Recognizing a glycine-rich surface on YajC

A surface rich in glycine offers a binder few side chains to grip, and its exposed backbone mixes polar groups with nonpolar carbon. The site on YajC, a subunit of the Sec translocon accessory complex from Pseudomonadota, poses this problem: consecutive glycines lie beside hydrophobic strand residues. All structures here are modeled, and the effects on binding are estimates untested by experiment.

The target sequence is: MKEHKAKIDAVKRGDQVVTGGGLIGKVTKVEDNVAEIELAPGMKVRAIKSTLTDIVDPLNAKPAND

The starting design, a 92-residue minibinder with three helices, is: SKAKDRKDVKELRDALRFNARLQEKRGKRVLKKSKSERRRYMRMLNQSKREASAALRAAKSLVSSKKAKRKADSILKDFKRAVDSIIKKLAQ

Predicted starting complex, target first:
């Protein structure tokens, strides 16, 4: 619970995340409970931050930044 | 412009193909899991299709040509077909 909340609060613009539907995208905007995730140019999904997971090993997945 | 449309369509295609391959890889692992875990993943896959469909509708307003819009629709159809194949295997 507390560690999950800390991860939610750590979500920041530029992170590569997995949506509740299992799609990988990049965070483009962060609000208190919601983040905007871009899957491709103009393909944006608004997601509740608590439903997002980050990619732990970006070298084995498409990088979110750089 | 035509160059911008081609770039946008390529990025859309690459993103959805990447996501479809990841779903396929995870689906193979989930086939070994319990019935309840497979059902949970099937629900997630149906959400994946809804998310991709909604996001594509927004993205189509950004491409200018009818040809590019048709290509975007085809790319989404291919993504949905790939996801449906996984759902079918999980339901067996």

The binder's first helix runs past the target's Leu23, Ile24 and Ala40 to Met43. Its second crosses the target's Thr19 and Gly20 to Gly22, then continues toward Gly42 to Lys44. Each variant is built on the running best, initially this design, and every replacement is in the binder.

Replacing Gln23 with His and Ala55 with Asp brings a predicted decline in affinity. In the first helix, Gln23 hydrogen bonds to the backbone of the target's Gly21 and Gly22; in the second, Ala55 rests against its Met43 and Lys44. The variant cannot be placed reliably. Burying a carboxylate could be costly, but the two effects cannot be separated.

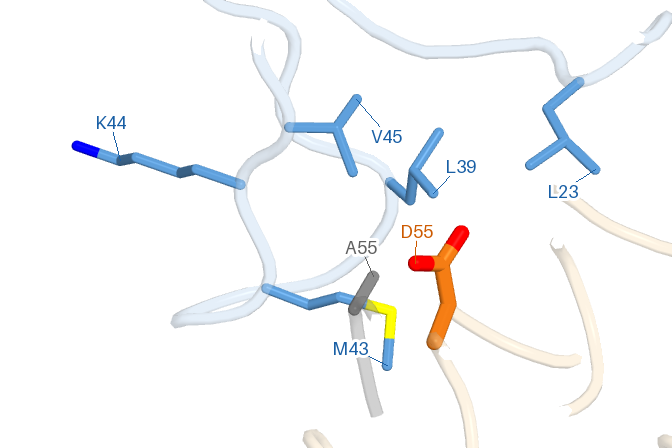
Ala55 to Asp near the target's Leu23, Leu39, Met43, Lys44 and Val45, with the old side chain gray, the new one orange and target residues blue. Only one of the repeated predictions is pictured each time, with dashes for its possible hydrogen bonds; the text follows the consensus of the predictions, so the two can differ.

With Gln23 to Leu alone, the complex is predicted to form more readily. Leucine gives up the backbone hydrogen bonds and lies against the target's Gly22, while the binder's Ser48 loses its nonpolar contact with Gly21. Glycine leaves a flat face, which a hydrophobic side chain may cover more profitably than an amide that must shed water. This becomes the running best.

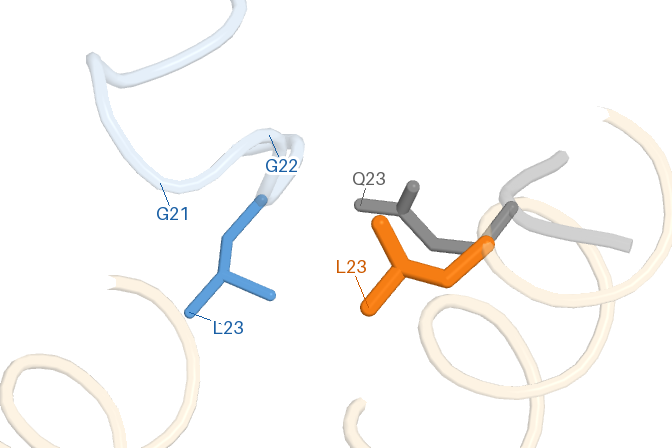
Gln23 to Leu beside the target's Gly21, Gly22 and Leu23.

With Met44 to Leu, the computed affinity rises. In the second helix, methionine spans the target's Gly21 and Gly22, whereas leucine keeps only Gly21. Farther along, the binder's Ala54 gains the target's Val45, and Ala58 and Leu62 take over Met43 from Leu16 and Ala55; Glu51 leaves Val45. The shorter, less flexible side chain may seat the helix better. Leu44 is carried forward.

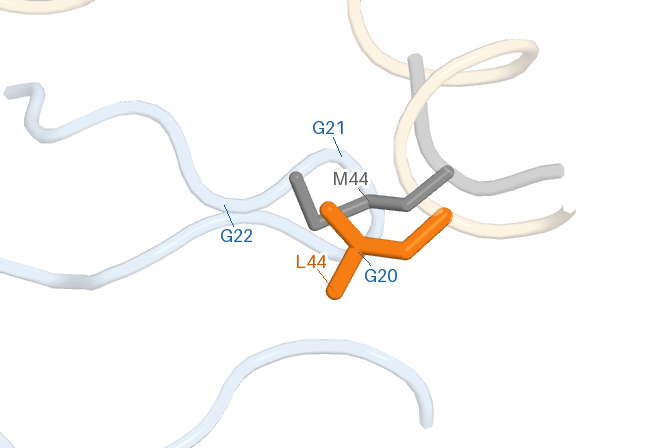
Met44 to Leu beside the target's Gly20, Gly21 and Gly22.

Phe79 to Tyr is expected to make the binder far less potent. This third-helix ring only grazes the target's Leu23, and the variant has no dependable modeled position. So faint a contact hardly explains the loss, though the added hydroxyl may be poorly accommodated in nonpolar surroundings.

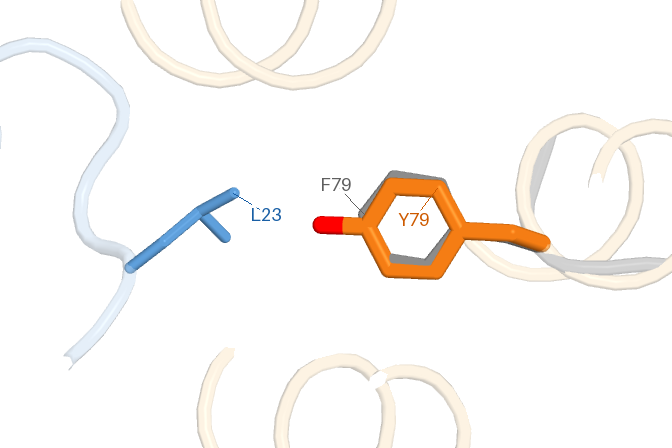
Phe79 to Tyr near the target's Leu23, with the variant laid onto the earlier design's pose.

For Asp8 to Trp with Ala54 to Ile, the predicted affinity declines. Asp8, in the first helix, merely brushes the target's Met43; tryptophan lies against Pro41 and hydrogen bonds to its backbone. Isoleucine, however, loses alanine's contact with the target's Val45, and Met43 passes from the binder's Ala58 and Leu62 to Leu16, Ala55 and Leu56. The new contacts may not repay this rearrangement, although neither replacement can be blamed alone.

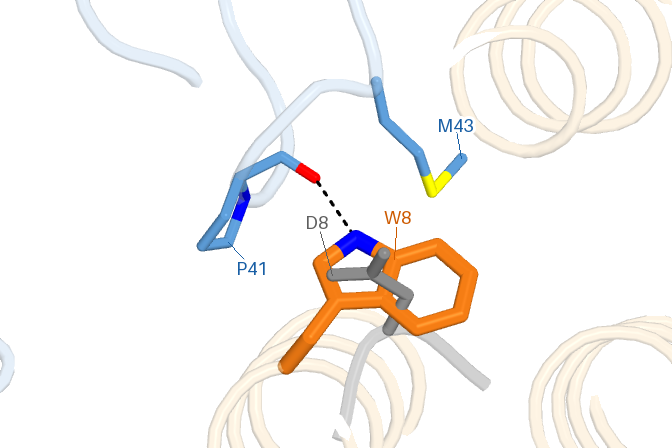
Asp8 to Trp near the target's Pro41 and Met43.

Upon changing Asn19 to His, the modeled complex forms far less readily. Both first-helix side chains touch the target's Leu23 and hydrogen bond to the backbone of Ile24, and histidine adds nonpolar contact with Ile24. Yet the binder's Leu23, Ala54 and Ala58 lose their partners. The bulkier ring seems to keep the bond at the expense of the surrounding fit.

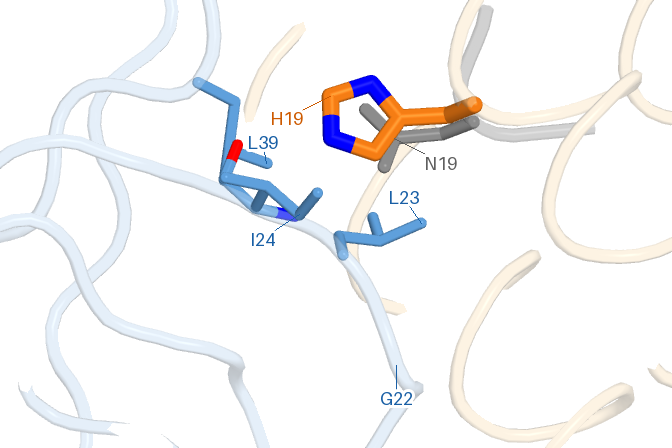
Asn19 to His among the target's Gly22, Leu23, Ile24 and Leu39.

With Phe18 to Asp, the predicted affinity falls steeply. The first-helix phenyl ring covers the target's Ile24, and the variant finds no trustworthy placement. A short, charged side chain is presumably a poor substitute over exposed hydrocarbon.

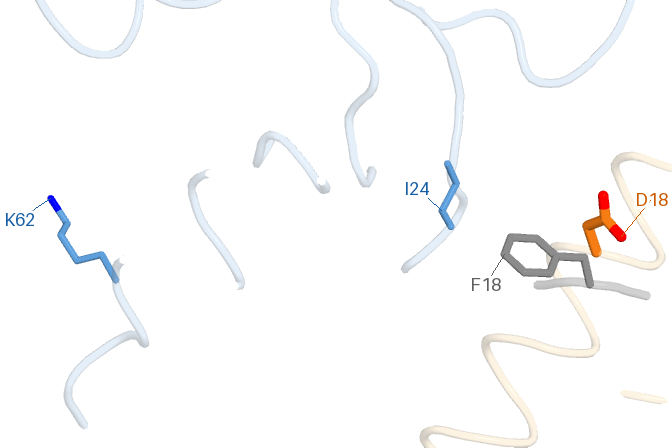
Phe18 to Asp with the target's Ile24 and Lys62.

Leu22 to Phe is expected to leave the binder much less potent. Either side chain meets the target's Ile24 from the first helix, but with phenylalanine, Ala54, Ala58 and Leu62 lose the contacts that arrived with Leu44, and the older ones return. Shape apparently matters here as well as hydrophobicity.

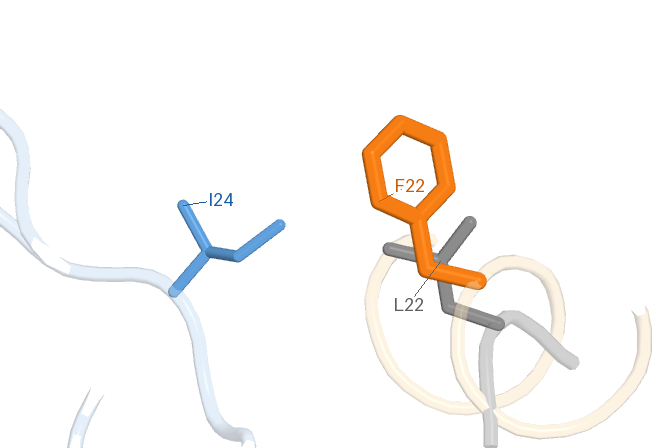
Leu22 to Phe beside the target's Ile24.

Leu62 to Gly gives a computed affinity below that of the running best. From the loop after the second helix, leucine covers the target's Gly42 and Met43, which glycine cannot do. The binder's Ala54 and Ala58 also disengage as Glu51 and Ala55 make contacts instead, suggesting that the leucine steadies this end of the interface.

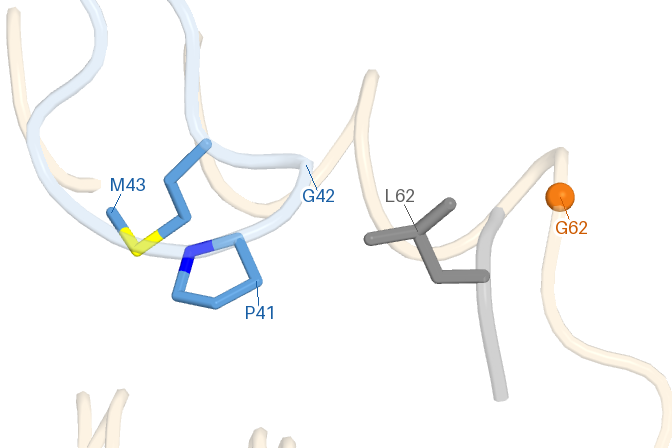
Leu62 to Gly near the target's Pro41, Gly42 and Met43.

Upon changing Glu11 to Asp and Ser61 to Lys, the complex is predicted to form more readily. In the first helix, aspartate touches the target's Pro41 just as glutamate does, and neither residue at position 61, in the second helix, makes lasting contact. The contacts do not explain the gain or assign it to either replacement. Both enter the running best.

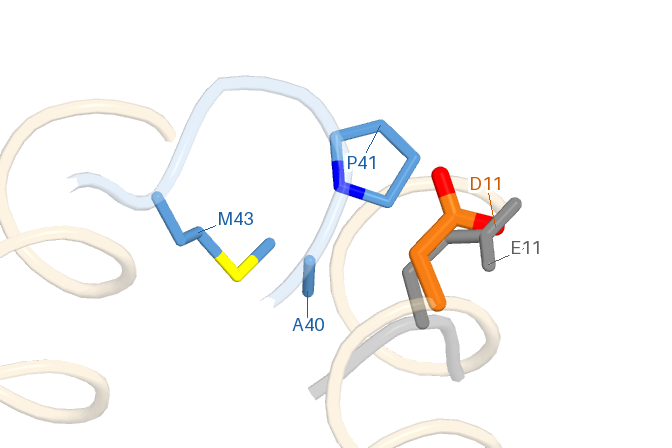
Glu11 to Asp near the target's Ala40, Pro41 and Met43.

With Asp8 to Glu and Ala55 to Gly, the modeled affinity drops sharply. Glutamate loses the faint touch on the target's Met43, and glycine, like alanine, only skims the strand around that residue. The binder's Ala59 gains a backbone hydrogen bond to the target's Gly42, but Ala54, Ala58 and Leu62 lose nonpolar contacts. Glycine may loosen the helix, though its effect is not isolated.

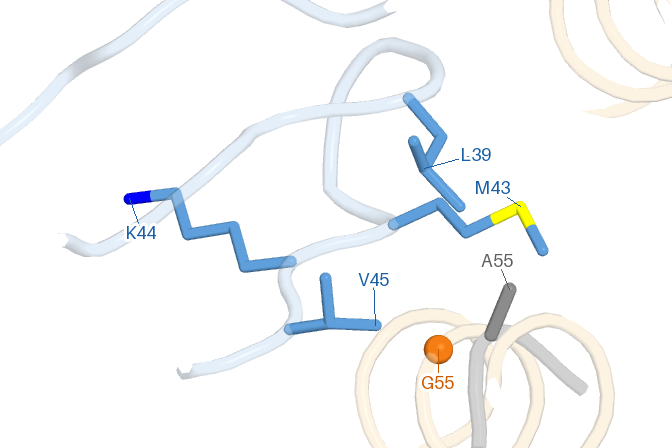
Ala55 to Gly near the target's Leu39, Met43, Lys44 and Val45.

Asn19 to His, now in the updated running best, is expected to render the binder far less potent. The hydrogen bond to the target's Ile24 again survives, while the binder's Ala15, Leu22 and Leu23 part from Ala40, Ile24 and Gly22, respectively. The repetition supports the inference that this position needs a compact side chain.

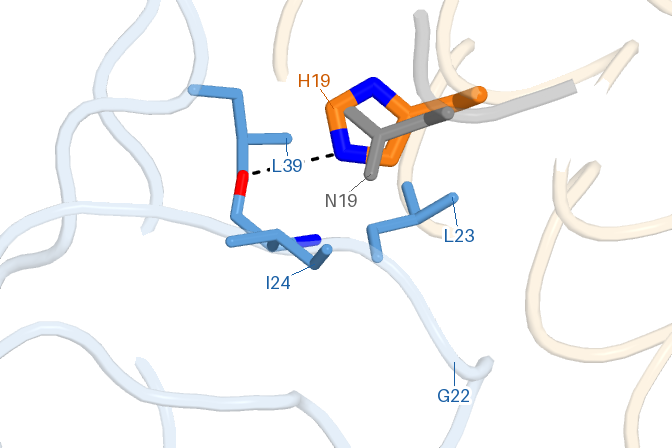
Asn19 to His in the updated design, among the target's Gly22, Leu23, Ile24 and Leu39.

Ser48 to Leu produces a large predicted decline in affinity. The second-helix serine hydrogen bonds to the backbone of the target's Gly21, and the variant cannot be positioned with confidence. Leucine has no hydroxyl and probably crowds a close approach, so nonpolar bulk does not suit every position facing the glycines.

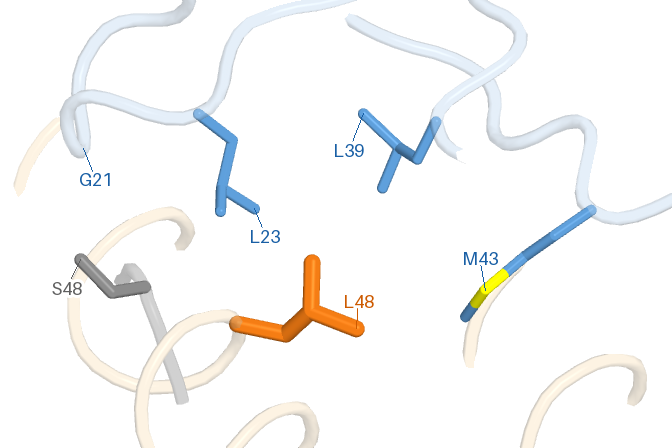
Ser48 to Leu among the target's Gly21, Leu23, Leu39 and Met43.

When Leu23 changes to Thr, the modeled complex forms less readily. Threonine makes no persistent contact where leucine covers the target's Gly22. It seems too short, and its branching near the backbone also suits a helix less well.

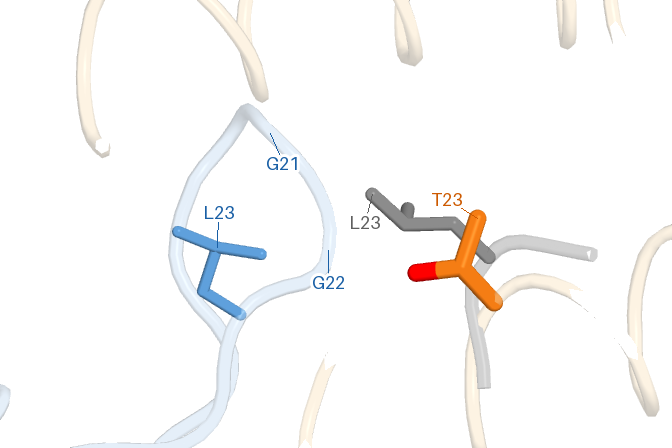
Leu23 to Thr near the target's Gly21, Gly22 and Leu23.

With Arg81 to Lys, the predicted affinity stays about where it was. Neither side chain engages the target from this third-helix position, and the positive charge is conserved. The running best keeps arginine.

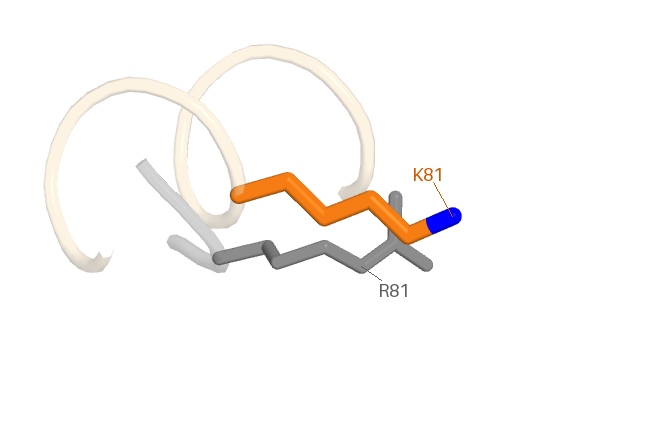
Arg81 to Lys, with no target residue close enough to be drawn.

Asp8 to Lys with Glu37 to Ala is expected to leave the binder about equally potent. Lysine lies along the target's Met43 and hydrogen bonds to the backbone of Pro41, while position 37, in the second helix, stays out of contact. New bonds at this exposed edge may be worth little, or the replacements may offset each other. Neither is kept.

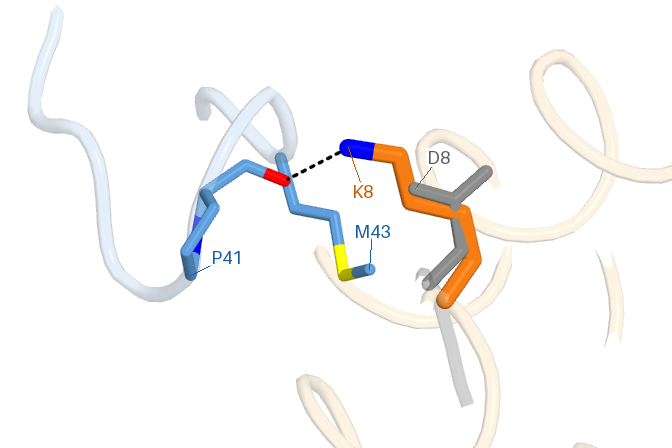
Asp8 to Lys near the target's Pro41 and Met43.

The best design overall carries Glu11 to Asp, Gln23 to Leu, Met44 to Leu and Ser61 to Lys. It is predicted to bind far better than the starting design, through a confidently modeled interface.

Its sequence is: SKAKDRKDVKDLRDALRFNARLLEKRGKRVLKKSKSERRRYMRLLNQSKREASAALRAAKKLVSSKKAKRKADSILKDFKRAVDSIIKKLAQ

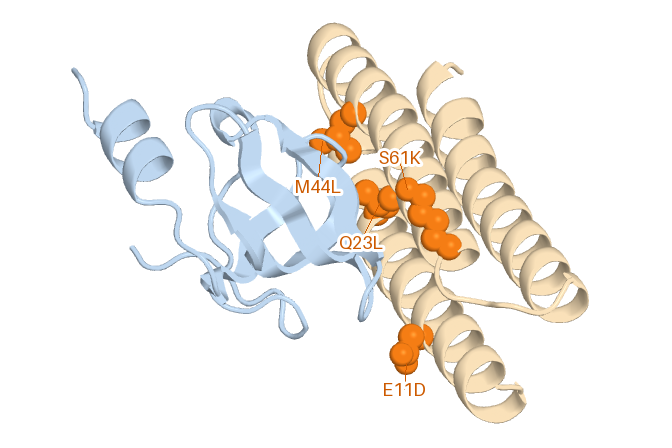
The whole final complex, with the target pale blue, the binder pale orange and side chains that differ from the start as orange spheres.

The predictions favor a close nonpolar fit around compact hydrogen-bonding groups. On the binder, leucines at positions 23 and 44 cover the target's Gly22 and Gly21, while Phe18 and Leu22 cover its Ile24. Asn19 bonds to the Ile24 backbone and Ser48 to that of Gly21; Glu51, never varied, bonds to Thr19 and Gly21. At the other end, the binder's Asp11, Leu12, Ala15, Ala54, Ala58, Ala59 and Leu62 enclose the target's stretch from Ala40 to Val45, mostly with alanine or leucine.

The predictions disfavor extra bulk at binder positions 19, 22 and 48, aspartate at 18, a hydroxyl on Phe79, and shortening Leu23 or Leu62. Departures from alanine at 54 and 55 also look unfavorable, although they appear only in pairs of replacements. An added hydrogen bond is no guarantee of better predicted binding, particularly when neighboring nonpolar contacts are lost.